# Editing a minibinder against catechol 2,3-dioxygenase

The target is a bacterial catechol 2,3-dioxygenase.

Target sequence: MIRVKLTSVLVDDQQKAKVFYTEKLGFALKRDIPFGNGASWLTVTAADEPDGTELLLEPVHGVAEAVTFQKALFAAGIPITAFGVDDIHAEYARLTLLGVEFRGSPTKPASGPTTVALNDTCGNYIQLFQIDEAS

Starting binder, 90 residues: GTFYKKHKNIRALKRAIKKKFPAIDDDELDDFLDEIESSSEFDDDDEYEAAMRTFEFSEGGYDIKARLFLIKNKNGEYKFTENILSITPQ

Computed backbone of the complex, before any changes:
Amino acid sequence: MIRVKLTSVLVDDQQKAKVFYTEKLGFALKRDIPFGNGASWLTVTAADEPDGTELLLEPVHGVAEAVTFQKALFAAGIPITAFGVDDIHAEYARLTLLGVEFRGSPTKPASGPTTVALNDTCGNYIQLFQIDEAS
Amino acid sequence: GTFYKKHKNIRALKRAIKKKFPAIDDDELDDFLDEIESSSEFDDDDEYEAAMRTFEFSEGGYDIKARLFLIKNKNGEYKFTENILSITPQ
Repeated sequence: MIRVKLTSVLVDDQQKAKVFYTEKLGFALKRDIPFGNGASWLTVTAADEPDGTELLLEPVHGVAEAVTFQKALFAAGIPITAFGVDDIHAEYARLTLLGVEFRGSPTKPASGPTTVALNDTCGNYIQLFQIDEAS
Repeated sequence: GTFYKKHKNIRALKRAIKKKFPAIDDDELDDFLDEIESSSEFDDDDEYEAAMRTFEFSEGGYDIKARLFLIKNKNGEYKFTENILSITPQ
């Protein structure tokens, strides 16, 4: 069985991303293995899933087309990826208190979960979505 | 993601926090709880009021630094979560 065990987000500065994703978003640091050139193998997990899927905070490399693509998506307001949350209104309140910039407020469409997009300060919009749970 | 458990009142919230972090100073925690309890202004678009405070305490041979978040809804019900900032051996 194939499983998603690692996925990535391209970031413009890994140390800035480490701080934002751990101290603001609340991910737990899993790996931070330096390559010797200032870049690292930098991964995080959900704080309650230390053995869960790893998110790699990958430096946007020196290929000009990748940098251009990231900037085009950001300018268009298109989130690069989405993360599930257990209570989107509580996360919105928490992250707002931490000074995270949102594009609007949590919105529920006619079909689909409540969502809101945040600026990760690393070149991306990230969409948060409400996980469907009985609670 | 962490499930936010709802607590009916400030006493239940305090018990839940003390159960998870028994070494947090009671007077400091009570001051923080008073902050969110006295908060009563909700705009039509706000689902929650929120407050945060960083605590430093020692437990199990470790010095712990944690940022707690308190969240209150319009019904006077509470939730909390935390971000562990550091754990260092004494």

All structures and binding effects here come from computation, not from measurement.

## Round 1: lysine in place of Thr2, aspartate in place of Glu47

What do these two loop edits do to the starting binder? Predicted binding is about the same, so the starting design remains the parent, the running best on which edits are made.

Binder Thr2 hydrogen-bonds to the backbone of target Asp86, whereas Lys2 forms a salt bridge with target Asp48. Shortening residue 47 removes a faint contact with target His89. The gains and losses may simply cancel.

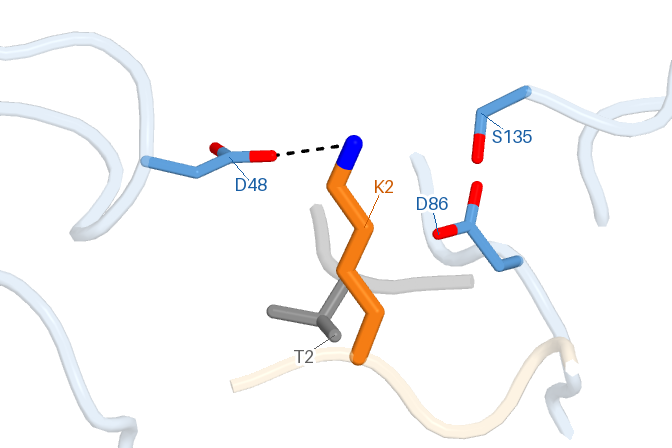
Lysine in place of Thr2 with target Asp48, Asp86 and Ser135, showing the old side chain in gray, the new one in orange and target residues in blue. In every panel, a dashed line is a polar contact in that particular model; only those that persist from model to model count as bonds in the text.

## Round 2: methionine in place of Ala50

How does a longer side chain on the binder's first strand fare? It underperforms in silico and is dropped.

Ala50 rests its methyl group against Ala93 in a target helix, while the methionine variant cannot be placed reliably. There is probably too little room for it.

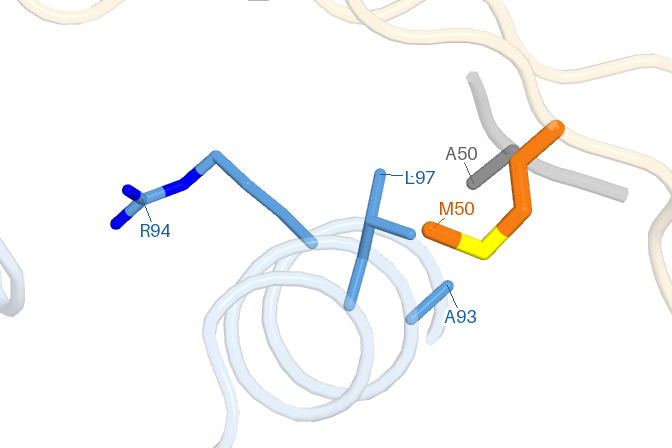
Methionine in place of Ala50, with target Ala93, Arg94 and Leu97.

## Round 3: lysine in place of Gly1

Does a charged side chain at the binder's N-terminus matter? The modelled interaction is essentially unchanged, and the parent stays.

Gly1 grazes target Asp86, and Lys1 only brushes target Gly26 and Glu91. Neither seems engaged enough to contribute much.

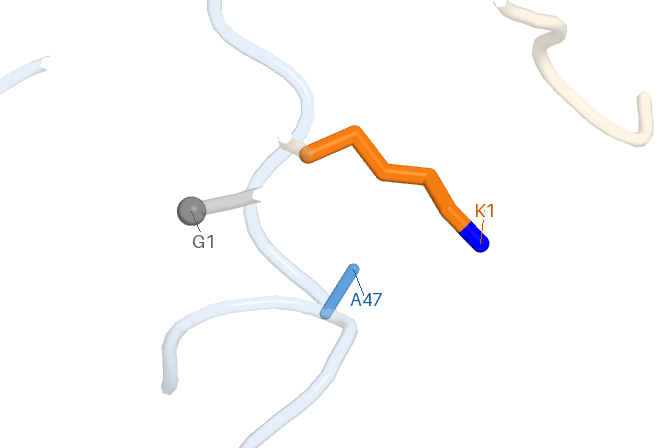
Lysine in place of Gly1, with target Ala47 and the old binder laid onto the new pose.

## Round 4: leucine in place of Ile71

What comes of exchanging two isomers on the second strand? The result is a better predicted binder, which becomes the parent.

Both side chains sit against target Ala90, and elsewhere binder Tyr4 loses its contact with target Asp87. These contacts do not explain the gain. Leucine branches farther from the backbone than isoleucine, which may give a more comfortable fit.

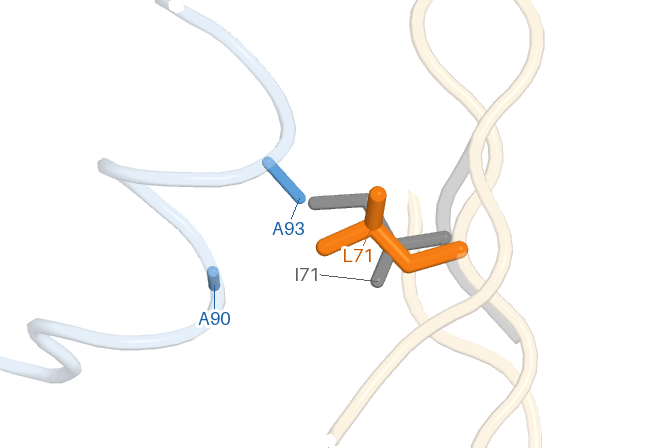
Leucine in place of Ile71, with target Ala90 and Ala93.

## Round 5: phenylalanine in place of both Tyr48 and Leu71

What if a loop tyrosine loses its hydroxyl while the new leucine becomes aromatic? The predicted loss is large, and neither edit is kept.

In the parent, Tyr48 hydrogen-bonds to target Asp87 and lies against target His89 and Ala90, the latter shared with binder Leu71. The variant finds no dependable binding position. Phenylalanine cannot make that hydrogen bond, and a ring at 71 may crowd the helix, so either edit could be responsible.

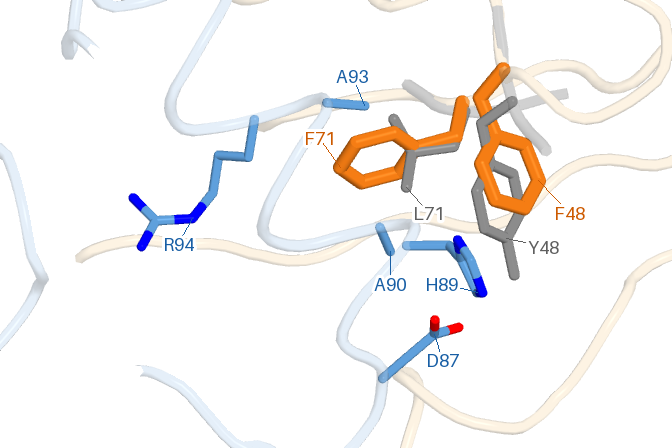
Phenylalanine in place of Tyr48 and Leu71, with target Asp87, His89, Ala90, Ala93 and Arg94.

## Round 6: tyrosine in place of Phe69, glutamine in place of Lys79

How does the binder respond to an added hydroxyl on its second strand and a neutralized charge on its third? The modelled interaction gets much weaker, so the parent stands.

Phe69 contacts target Arg94 and Leu98, and Lys79 forms a salt bridge with target Asp87. After the edits, the binder's placement is uncertain. Burying a hydroxyl and giving up an ion pair are both plausible costs, though this round cannot separate them.

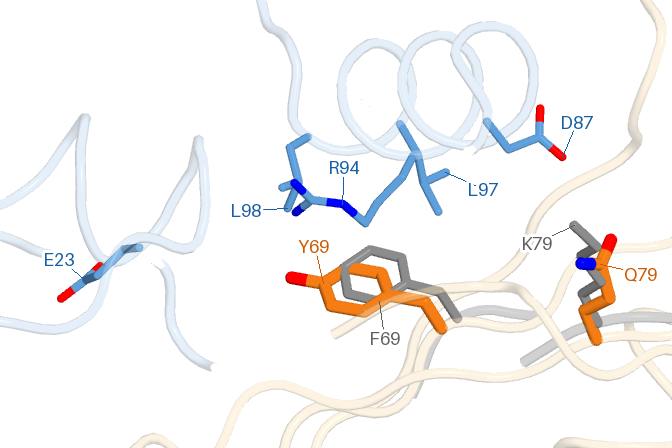
Tyrosine in place of Phe69 and glutamine in place of Lys79, with target Glu23, Asp87, Arg94, Leu97 and Leu98.

## Round 7: tyrosine in place of Gly1, aspartate in place of Phe69

What follows from an aromatic N-terminus and an acid on the second strand? This is a far poorer predicted binder, and it is discarded.

No trustworthy complex emerges. Gly1 has no lasting target contact in this parent, so suspicion falls on position 69, where a short, charged side chain would be poorly suited to covering target Leu98.

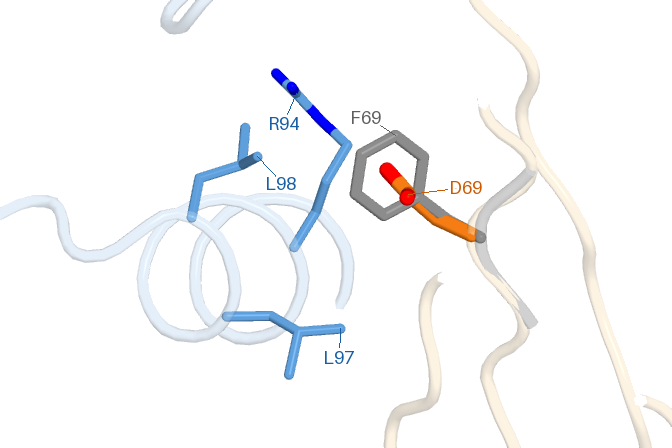
Aspartate in place of Phe69, with target Arg94, Leu97 and Leu98 and the variant laid onto the earlier design's pose.

## Round 8: tryptophan in place of Phe3, leucine in place of Asp43

Suppose one loop takes a larger ring and another trades an acid for a hydrophobic residue: what happens? The variant outperforms the parent in silico, and both edits are carried forward.

Asp43 has no stable partner, but Leu43 reaches target Ala93. Nearby, binder Asp45 gains a hydrogen bond to target His89 and settles against both it and target Tyr92. Trp3 only skims target Glu91, whereas Phe3 lies against target Ala90, Glu91 and Arg94. The loop around Leu43 looks the likelier source of the gain, but neither edit is tested alone.

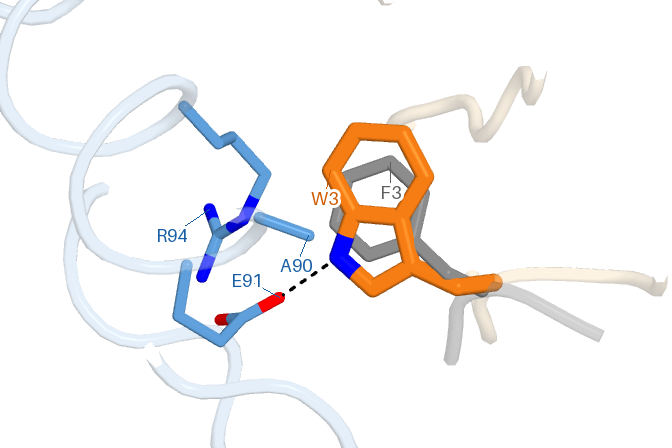
Tryptophan in place of Phe3, with target Ala90, Glu91 and Arg94.

## Round 9: methionine in place of Leu43, proline in place of Tyr48

How does that loop take a flexible side chain together with a rigid one? It suffers a large predicted loss, and the parent is retained.

Met43 lets go of target Ala93. Pro48 still meets target His89 but lacks the tyrosine's bond to Asp87 and contact with Ala90. Binder Asp45 also releases target His89 and Tyr92, and although binder Glu47 picks up both, this apparently does not compensate.

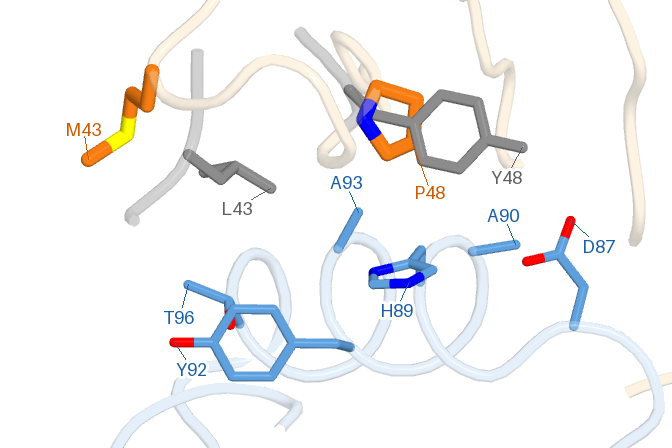
Proline in place of Tyr48 and methionine in place of Leu43, with target Asp87, His89, Ala90, Tyr92, Ala93 and Thr96.

## Round 10: threonine in place of Asp45, alanine in place of Tyr48

What is the effect of two small, neutral residues in the same loop? The design underperforms badly in silico and is set aside.

The parent's Asp45 hydrogen-bonds to target His89 and touches target Tyr92 and Pro106, while its Tyr48 spans target Asp87, His89 and Ala90. The variant has no convincing docked arrangement, perhaps because the histidine loses two partners at once.

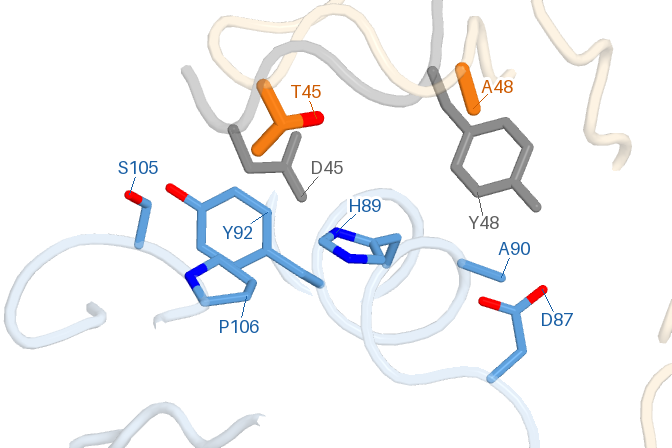
Threonine in place of Asp45 and alanine in place of Tyr48, with target Asp87, His89, Ala90, Tyr92, Ser105 and Pro106.

## Round 11: isoleucine in place of Tyr48

How does a branched hydrophobic residue compare with this tyrosine? It makes a much poorer predicted binder, so Tyr48 stays.

This edit alone leaves the binding position unresolved, which isolates the tyrosine's importance. Isoleucine offers neither a hydroxyl for target Asp87 nor a flat ring for target His89, suggesting that hydrophobicity is not enough here.

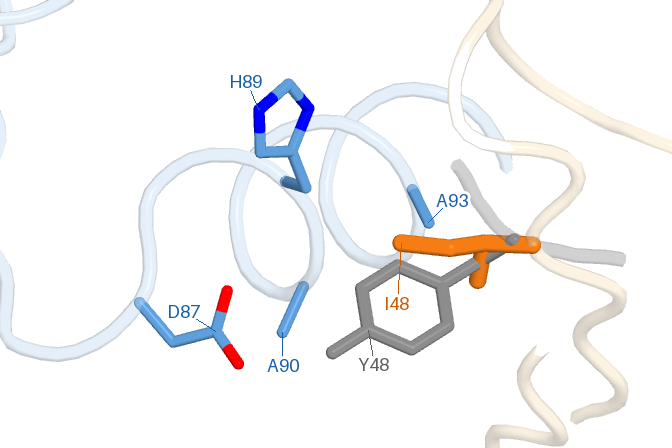
Isoleucine in place of Tyr48, with target Asp87, His89, Ala90 and Ala93.

## Round 12: threonine in place of Asp44, tyrosine in place of Arg67

What happens when the loop and the second strand each shed a charge? The modelled interaction becomes far weaker, and both edits are dropped.

Asp44 only brushes target Tyr92 and Ser105, while Thr44 rests on target Ala93. Either residue at 67 contacts target Leu98. Binder Tyr4, Thr81 and Asn83 gain contacts with target Glu91, Arg94 and Glu23 respectively, while binder Asp45 loses its packing against target His89. These changes do not readily explain so large a loss.

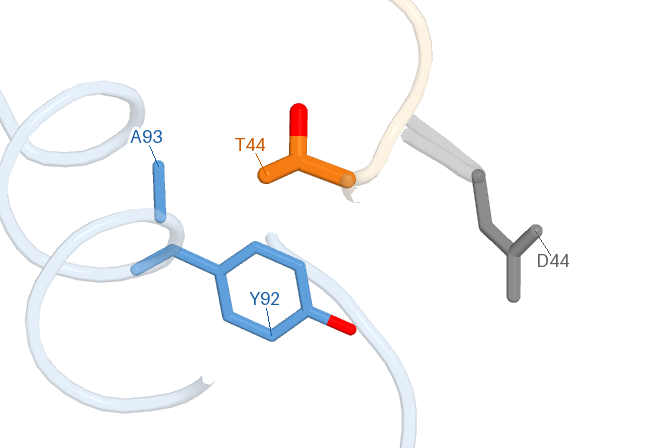
Threonine in place of Asp44, with target Tyr92 and Ala93 and the old binder laid onto the new pose.

## Round 13: isoleucine in place of Asp45, aspartate in place of Glu47

What if one loop acid turns hydrophobic and another gets shorter? A large predicted loss follows, leaving the parent in place.

Ile45 lies against target Tyr92, Ala93, Thr96 and Leu97, but cannot hydrogen-bond to target His89 as Asp45 does. Binder Asp46 takes up that role, Asp47 loses touch with the histidine, and Leu43 shifts from target Ala93 to Leu97. Binder Tyr48 also loses its bond to target Asp87. The new hydrophobic contacts seem to cost the loop its polar alignment.

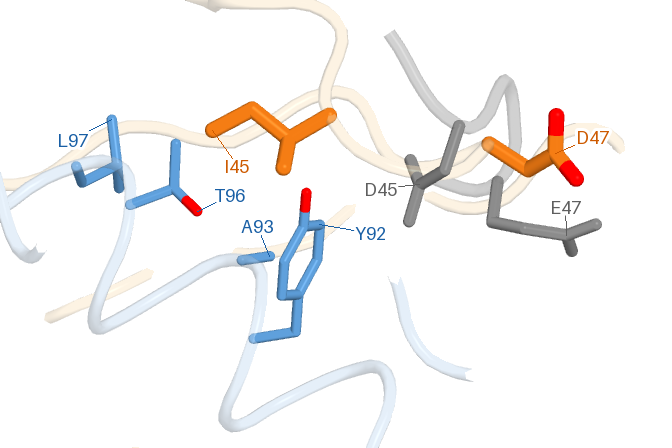
Isoleucine in place of Asp45 and aspartate in place of Glu47, with target Tyr92, Ala93, Thr96 and Leu97 and the old binder laid onto the new pose.

## Round 14: histidine in place of Lys79

How does histidine serve on the third strand? The variant is a poorer predicted binder and is not kept.

Lys79 pairs with target Asp87, whereas His79 makes no persistent contact. Histidine is shorter and mostly uncharged at neutral pH, so the missing salt bridge is the likely cause.

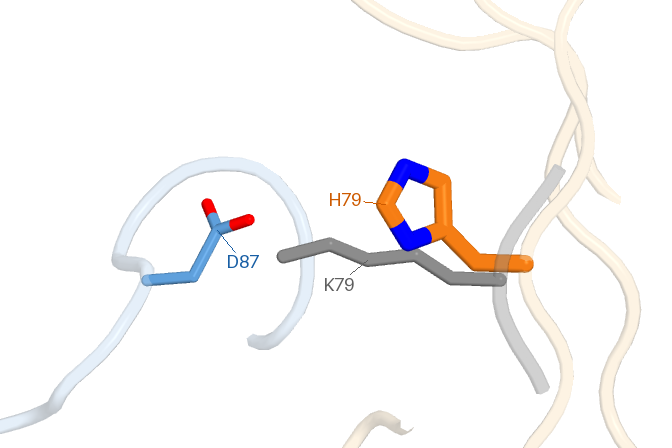
Histidine in place of Lys79, with target Asp87.

## Round 15: lysine in place of Thr2, glutamine in place of Asn83

What does lysine at position 2 do alongside a longer amide on the third strand? The modelled interaction gets stronger, and this variant becomes the parent.

Neither Thr2 nor Lys2 holds on to the target here. Asn83 only grazes target Glu23, Arg94 and Leu98, while Gln83 hydrogen-bonds to the Glu23 backbone, as asparagine does in the starting design. The extra methylene may make that bond easier to reach, although the paired edits leave the credit uncertain.

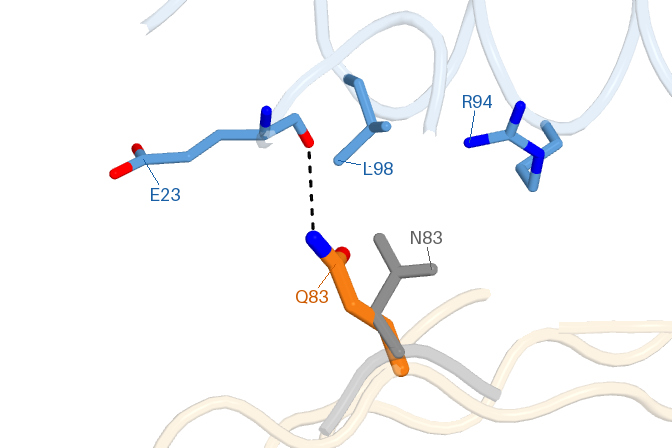
Glutamine in place of Asn83, with target Glu23, Arg94 and Leu98.

## Round 16: leucine in place of Glu47, tyrosine in place of Ala51

How do a hydrophobic loop residue and a ring on the first strand fare together? They underperform by a wide margin in silico, and neither is adopted.

Residue 47 still rests on target His89, and residue 51 still only skims target Leu97. Binder Ala50 gains contact with target Ala93, and Gln83 bonds to the backbone of target Thr22. However, binder Leu43 leaves Ala93 and Asp45 loses its hold on His89, so the damage may be indirect.

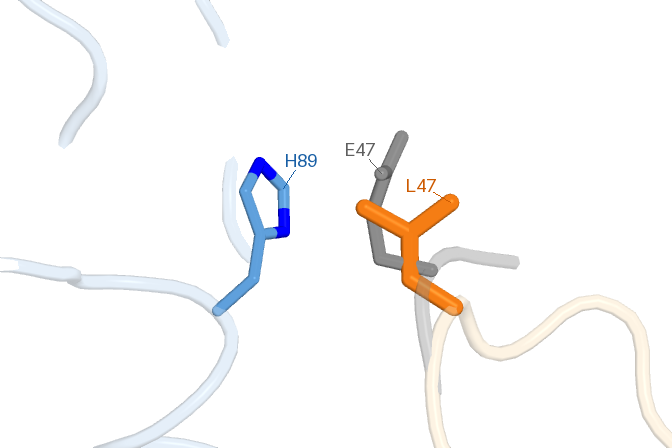
Leucine in place of Glu47, with target His89.

## Round 17: histidine in place of Tyr48, leucine in place of Phe69

What results from smaller side chains at these two aromatic positions? Predicted binding falls sharply, and the parent is unchanged.

The variant cannot be docked with any certainty. Histidine may be too short to reproduce the tyrosine's bond to target Asp87, and leucine may cover less of target Arg94, Leu97 and Leu98 than Phe69 does. Their separate effects are unknown.

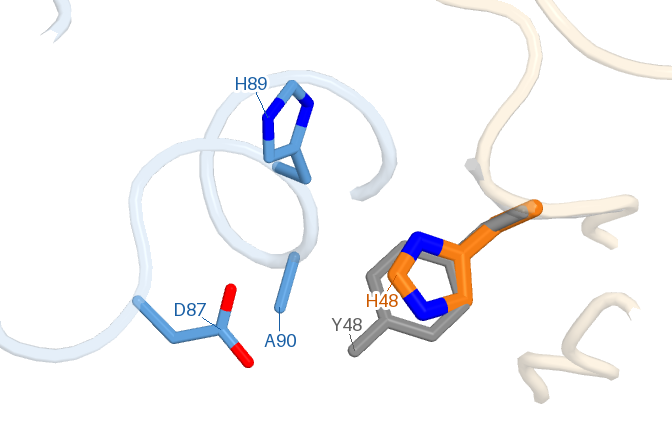
Histidine in place of Tyr48, with target Asp87, His89 and Ala90.

## Round 18: lysine in place of Tyr48

What does a positive charge do at this loop position? It brings a large predicted loss, so the tyrosine remains.

Lys48 forms a salt bridge with target Asp87 and still touches His89, but no longer covers Ala90. Binder Asp45 also loses its contacts with target His89 and Tyr92. The tyrosine ring may therefore help position the whole loop, which an ion pair does not accomplish.

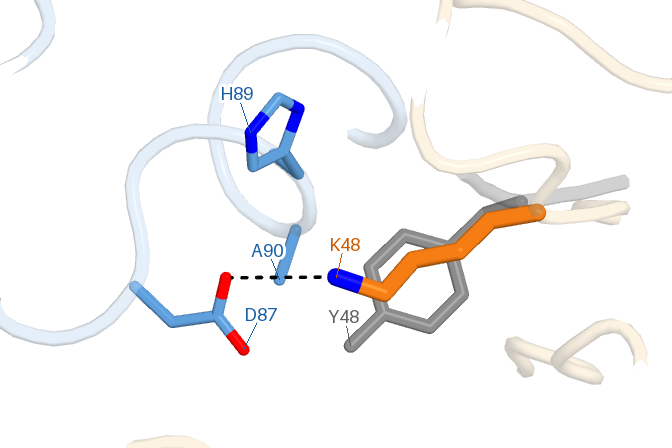
Lysine in place of Tyr48, with target Asp87, His89 and Ala90.

## Round 19: isoleucine in place of Ala50, methionine in place of Phe69

What if the first strand gains bulk while the second trades a ring for a flexible chain? The outcome is a far poorer predicted binder, which is rejected.

In the parent, Ala50 meets target Leu97, and Phe69 covers target Arg94, Leu97 and Leu98. The variant has no well-defined binding position. Crowding at 50 would agree with round 2, and losing the ring may add to it.

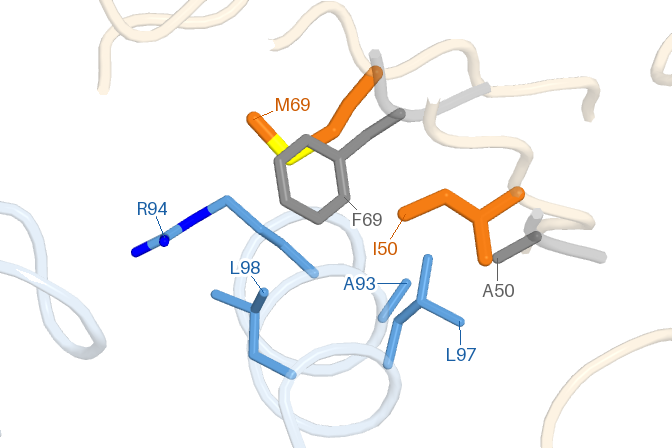
Isoleucine in place of Ala50 and methionine in place of Phe69, with target Ala93, Arg94, Leu97 and Leu98.

## The resulting design

The best design overall comes from round 15 and is a far better predicted binder than the start, with a confidently modelled interface. It carries lysine in place of Thr2, tryptophan in place of Phe3, leucine in place of both Asp43 and Ile71, and glutamine in place of Asn83.

Final sequence: GKWYKKHKNIRALKRAIKKKFPAIDDDELDDFLDEIESSSEFLDDDEYEAAMRTFEFSEGGYDIKARLFLLKNKNGEYKFTEQILSITPQ

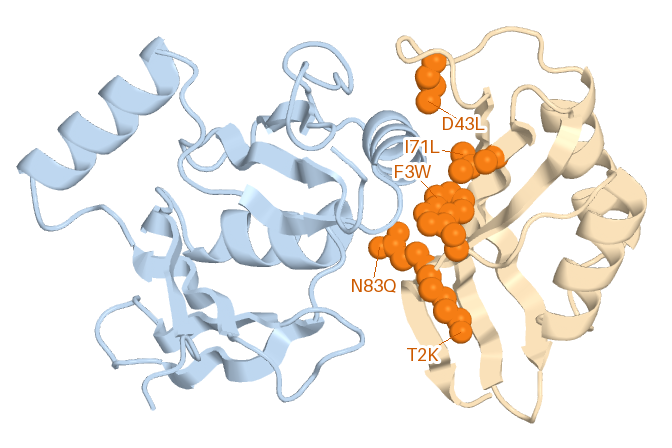
The whole final complex, with the target in pale blue, the binder in pale orange and side chains that differ from the start as orange spheres.

## What this target wants from a binder

The predictions favor a binder that covers the target helix from His89 to Leu98 and makes polar contacts around it. Target Asp87 is best served by tyrosine at binder position 48 and lysine at 79. Every variant lacking that tyrosine shows a large predicted loss. Aspartate at 45 supplies a hydrogen bond to target His89, with binder Glu47 alongside.

Along the helix, the models favor leucine at 71 against target Ala90, a small alanine at 50, and phenylalanine at 69, although Phe69 is only ever replaced together with another residue. Binder Met52 and Arg67 help cover target Leu98. The favored design also has Leu43 on target Ala93, Gln83 bonded to the backbone of target Glu23, and Trp3, which in the final model lies against target Ala90 and Arg94 and hydrogen-bonds to Glu91. Each of those three arrives as part of a pair of edits.

The predictions argue against bulk at 50, removing the charge at 79, replacing the aromatic residues at 48 and 69, and edits that pull Asp45 away from target His89. New contacts elsewhere do not make up for disturbing these positions in any variant modelled.